# Tuning a minibinder against a Gordonia VbhA domain protein

The target, an antitoxin VbhA domain-containing protein from Gordonia (possibly just one domain of it): MIESRWITRWPELFAGLTDTQVRGVVQAIDNNVLEGWDPQRADVDLLTRSARGELTDAEVIAEAVAMATGSRVAHAFG

The starting design, a 74-residue minibinder: SKRETIKRKIQNFKDKKKELQRQLAAAGGKSQKLKEKIKLVQFFIRILEAMVGIGVDESEIIKVAERMEEVAAQ

Here is the predicted structure of the unmutated complex.
């Protein structure tokens, strides 16, 4: 149950989470993958940092906005 | 209850995502603004579901979701 391709792929991102937290995050990721999401490392990083309590509500939302409005895409930098 | 409120807010974001996807399809898939909003709403759903899954305090989840609603209304 704690085995997951996301943990295998990016084990460092899950460091410091309890088994319950890991299960919850992995389940949330897998539910969204079933709907066609292709998670990137930054996506999983944000979710696991949120799970560890490392971000305030405002920081979580600001990160989501930055990722969605494409700091990466809008700043494709040519 | 707080639990039912959280479920309703998540479902409302899922419904909003579907509405935005319909709008994007009607625009021929060419609206960057709609693409960005769909991505944002989808990420909000993912965050809320992760918070529920790890057992974050329900009052905190509602507070985050209400802030997300304000941002998504832009």

The site is mostly helical. The binder's second helix runs from target Q21 and G24, past target N32 and the loop residue W37, to a largely nonpolar stretch of the target that includes V60, I61, A64 and A68. The binder's third helix lies against target D57 and I61.

All structures and outcomes here come from computational prediction, not from laboratory measurement. Each variant is compared with the working design, the best one so far, and substitutions always refer to the binder.

## F44E

What happens when glutamate replaces this phenylalanine in the second helix?

Prediction: The variant is less likely to bind, by the model, and is dropped. Binder F44 rests on target I61 and A64, whereas with glutamate the binder cannot be placed reliably. A charge is probably costly to bury against these nonpolar residues.

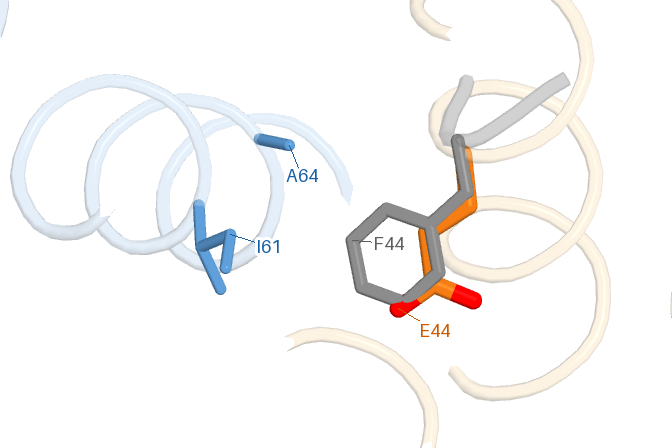
F44E beside target I61 and A64, with the old side chain in gray, the new one in orange and target residues in blue. Throughout, dashed lines are the polar contacts of just the one model drawn; the description keeps to bonds found in a majority of the models.

## Q32N

Does shortening a second-helix glutamine by one carbon matter?

Prediction: The two designs come out level, so glutamine stays. Neither amide keeps a consistent contact with the target, which may explain the indifference.

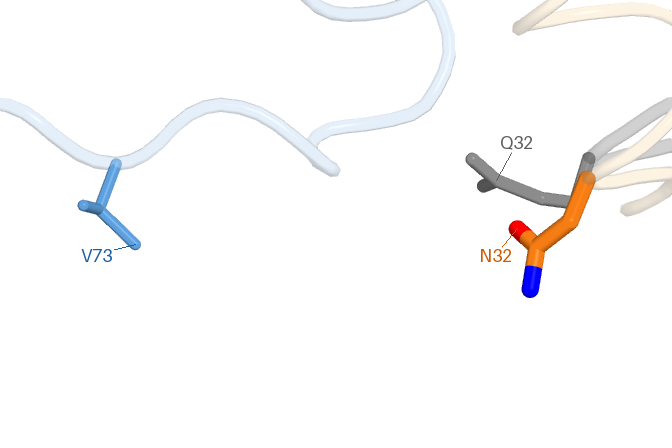
Q32N, shown with target V73.

## F44V

Can valine, nonpolar but small, stand in for binder F44?

Prediction: F44V underperforms in silico and is set aside. As with glutamate, no dependable complex emerges. Together the two variants suggest that target I61 and A64 call for a side chain that is bulky as well as hydrophobic.

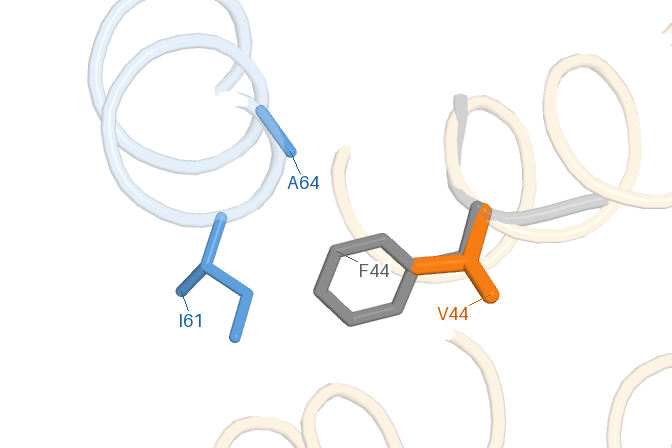
F44V, with target I61 and A64.

## R46Q

How does the binder fare with glutamine for arginine in the second helix?

Prediction: R46Q comes out far ahead and becomes the working design. Both side chains lie against target N32 and W37, but contacts appear elsewhere: binder Q42 meets target W37, binder F43 meets target A68, and binder E60 meets target D57. A shorter, uncharged residue may let the whole binder settle closer.

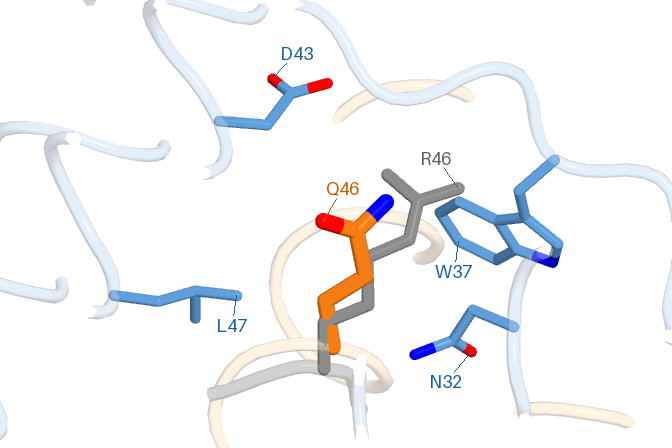
R46Q among target N32, W37, D43 and L47.

## E60H

What does histidine do in place of this third-helix glutamate?

Prediction: Modelled binding is about the same, and glutamate is retained. Binder E60 sits near the like charge of target D57. Histidine hydrogen-bonds to that aspartate, and binder V71 gains contact with target I61. These contacts look favorable and do not explain the tie.

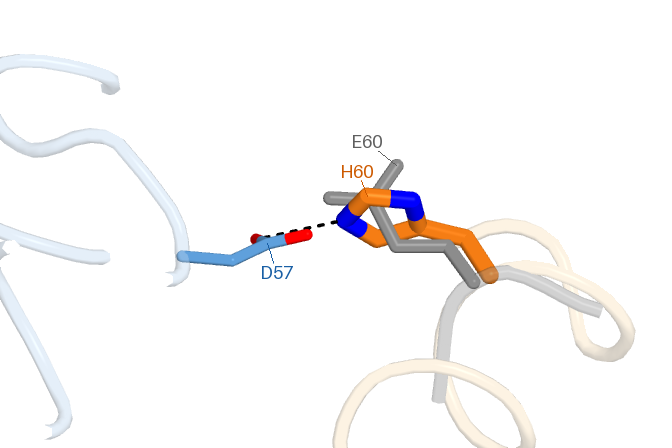
E60H next to target D57.

## I45Q

Does a polar glutamine in place of a second-helix isoleucine change anything?

Prediction: The variant ties in silico and is not adopted. Isoleucine only grazes target N32, and glutamine only grazes target N32 and E35. Although binder E36 picks up target A68, the substituted position seems too peripheral to matter much.

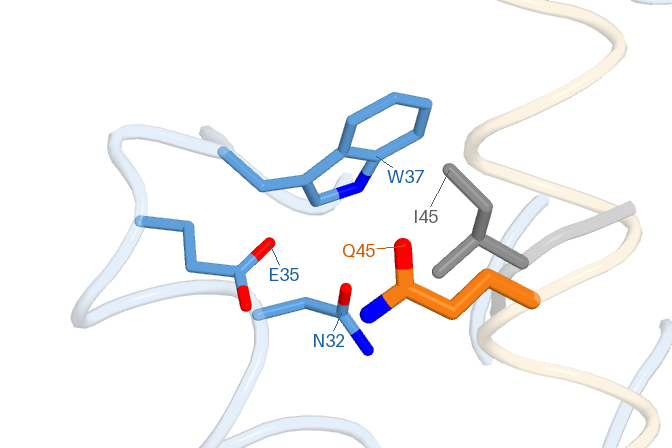
I45Q, with target N32, E35 and W37.

## K39Y

What follows when a second-helix lysine becomes tyrosine?

Prediction: K39Y is about as likely to bind as the working design, by the model, so lysine stays. Tyrosine keeps lysine's contact with target A68, adds target M67 and hydrogen-bonds to target D43. Meanwhile binder F43 trades target A68 for target L46 and L47, while binder I54 and E60 lose their packing against target G24 and D57, respectively. The gains and losses may cancel.

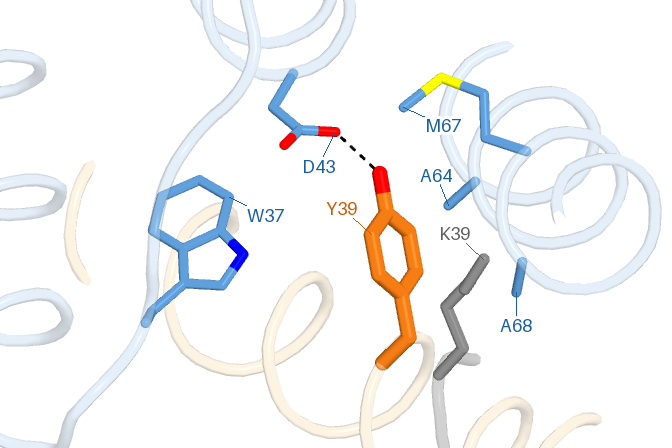
K39Y among target W37, D43, A64, M67 and A68.

## V71F

How does a phenylalanine compare with valine near the end of the third helix?

Prediction: V71F is predicted to impair binding and is discarded. Valine just brushes target I61 and V65, while the ring presses against both. Binder Q42 gains a hydrogen bond to target N32, but binder F44 loses target A64 and binder E60 eases off target D57. The added bulk may displace packing that matters more.

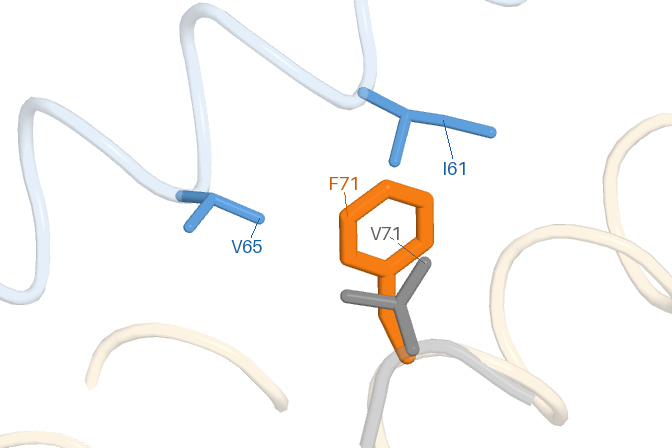
V71F beside target I61 and V65.

## G53H

What if a glycine late in the second helix becomes histidine?

Prediction: The variant comes out even and is not kept. Glycine skims target T20 and G24, whereas histidine lies against target G24 and Q27. Other contacts reshuffle: binder V71 gains target I61, for example, and binder I54 loses target G24. The interface seems rearranged with no net benefit.

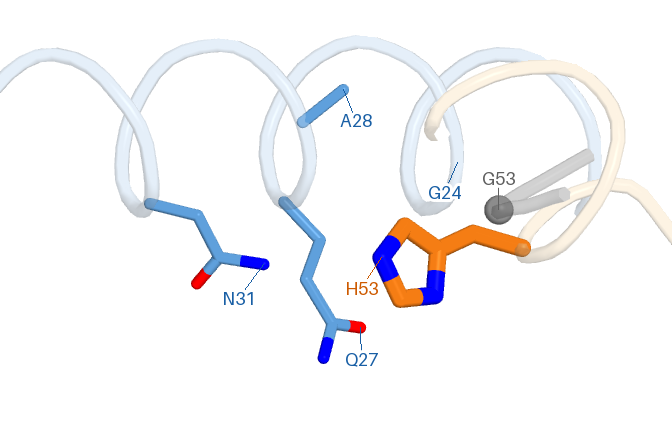
G53H, with target G24, Q27, A28 and N31.

## G53Q

Does glutamine behave differently at the same position?

Prediction: G53Q also matches the working design in silico, and glycine remains. Like histidine, glutamine reaches target G24 and Q27, and binder E36 gains target A68. No contact is lost elsewhere this time, which suggests that covering this patch simply adds little.

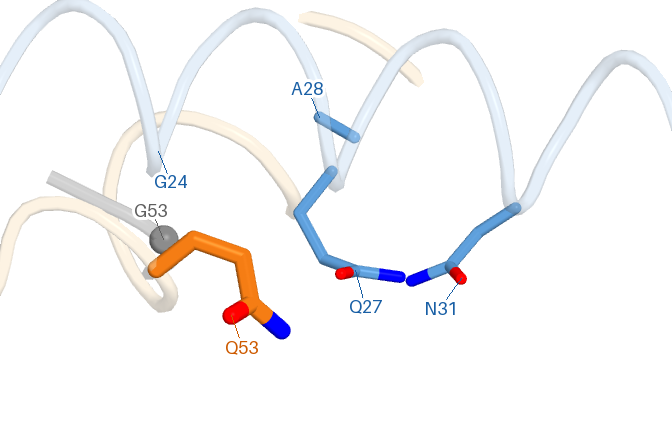
G53Q, with target G24, Q27, A28 and N31.

## E36D

What comes of shortening a second-helix glutamate while keeping its charge?

Prediction: Computed binding is essentially unchanged, so glutamate stays. Both acids touch target T69, and aspartate adds a salt bridge to target R72. Target W37 gains binder K39 but loses binder Q46, and binder I54 slips off target G24. Salt bridges exposed to water often contribute little, which may be the case here.

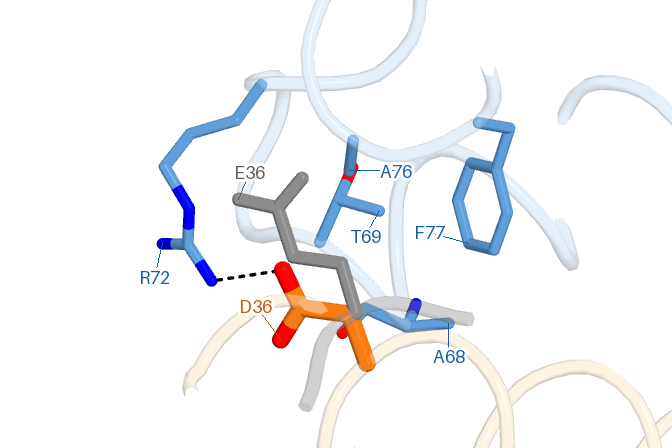
E36D, shown with target A68, T69, R72, A76 and F77.

## F43L

How does leucine compare with phenylalanine in the middle of the second helix?

Prediction: F43L outperforms the working design in silico and is carried forward, giving F43L + R46Q. The ring contacts target A64, M67 and A68, and leucine keeps the first two while exchanging the third for target D43. Binder E36 now meets target A68, and binder E49 meets target A28. A smaller hydrophobic side chain may fit this space more comfortably.

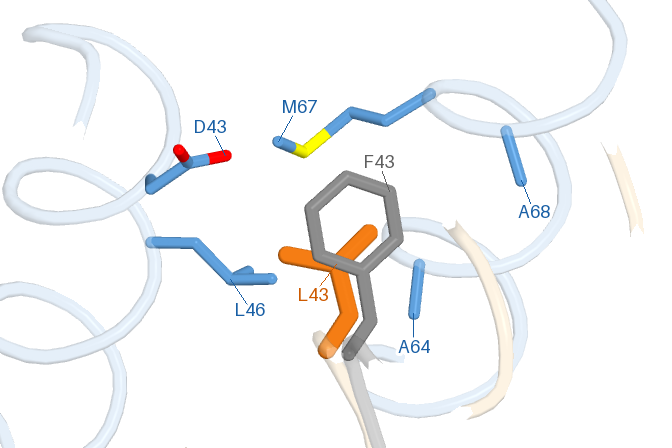
F43L among target D43, L46, A64, M67 and A68.

## I54E

What happens when an isoleucine at the far end of the second helix becomes glutamate?

Prediction: The variant is no more or less likely to bind, by the model, and isoleucine is retained. Isoleucine touches target Q21, G24 and A51. Glutamate holds on to target Q21 and A51, and binder I47 gains target L47. Glutamate's carbon stem may supply the packing while its charge stays in water.

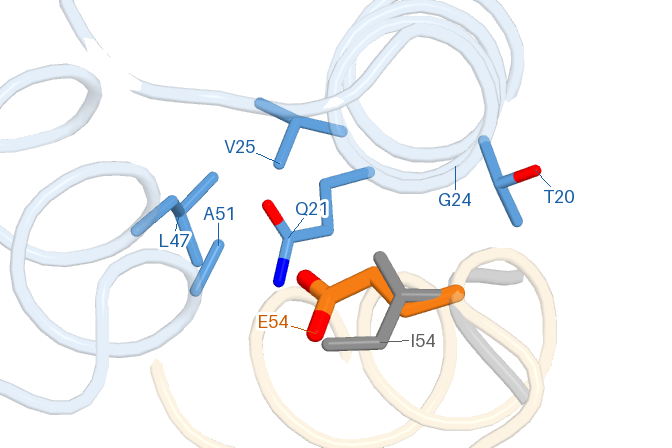
I54E, with target T20, Q21, G24, V25, L47 and A51.

## I54S

And what if that isoleucine becomes serine?

Prediction: I54S comes out behind and is dropped. Serine touches target Q21 and hydrogen-bonds to its backbone, but gives up target G24 and A51. Binder E49 also loses target A28, though some packing is gained elsewhere. Since glutamate is tolerated here, the likely problem is length more than polarity: both longer side chains reach target A51.

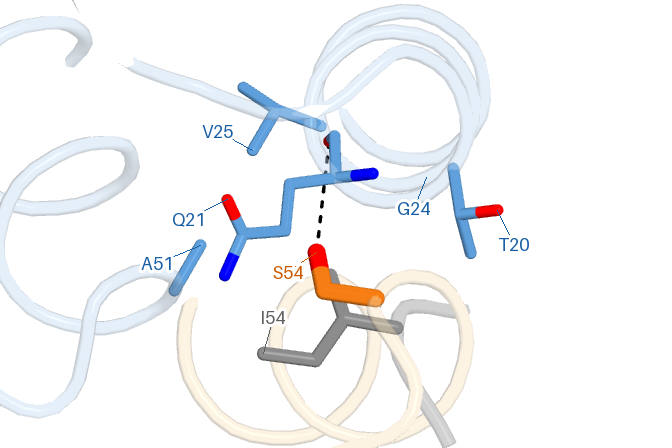
I54S, with target T20, Q21, G24, V25 and A51.

## Q46V

How does valine fare in place of the glutamine at binder position 46?

Prediction: Q46V is predicted to improve binding and enters the working design. At this stage glutamine contacts target N32, W37 and L47. Valine keeps these and adds target A28, while binder I47 gains target L47. The order of arginine, then glutamine, then valine suggests that this largely nonpolar spot prefers a compact hydrophobic residue.

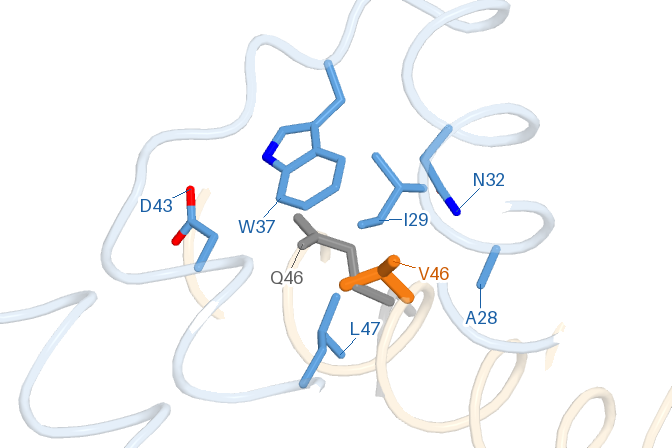
Q46V among target A28, I29, N32, W37, D43 and L47.

## R67M

What does methionine do in place of a third-helix arginine?

Prediction: R67M draws level in silico, so arginine stays. Arginine leans on target I61, and methionine spreads across target D57, A58 and I61. Both offer a long, flexible chain to the target's isoleucine, which may be all this position needs.

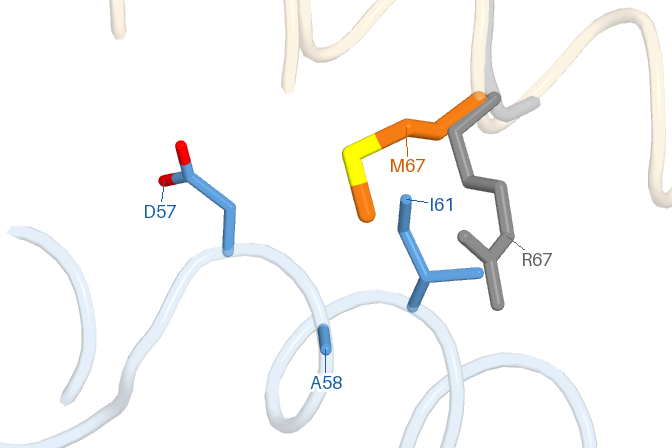
R67M beside target D57, A58 and I61.

## What this target wants from a binder

The best design is F43L + R46V relative to the start. It comes out far ahead of the starting design in the prediction, and its interface is modelled with confidence.

Its sequence: SKRETIKRKIQNFKDKKKELQRQLAAAGGKSQKLKEKIKLVQLFIVILEAMVGIGVDESEIIKVAERMEEVAAQ

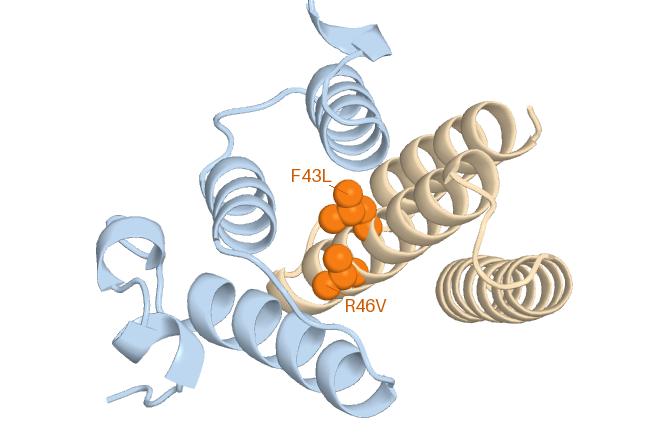
The final complex, with the target in pale blue, the binder in pale orange and the side chains changed by F43L + R46V as orange spheres.

The predictions favor a hydrophobic face on the binder's second helix, sized position by position. They favor compact valine at binder 46, against target A28, N32, W37 and L47, and leucine over phenylalanine at binder 43, against target D43, A64 and M67. Binder 44 does best with its large ring on target I61 and A64, and binder 54 appears to need enough length to reach target A51.

Binder L40, I47, V64 and M68 add packing in the model, and binder Q42 and E49 hydrogen-bond to target N32, though no variant tests them. The substitutions tried at binder 32, 36, 39, 45, 53, 60 and 67 leave predicted binding about the same, even when they add a hydrogen bond or salt bridge.

In the binder, the predictions disfavor arginine at 46, glutamate or valine at 44, serine at 54 and phenylalanine at 71. Overall, they appear to reward a good fit in the center of the interface more than extra contacts around its rim.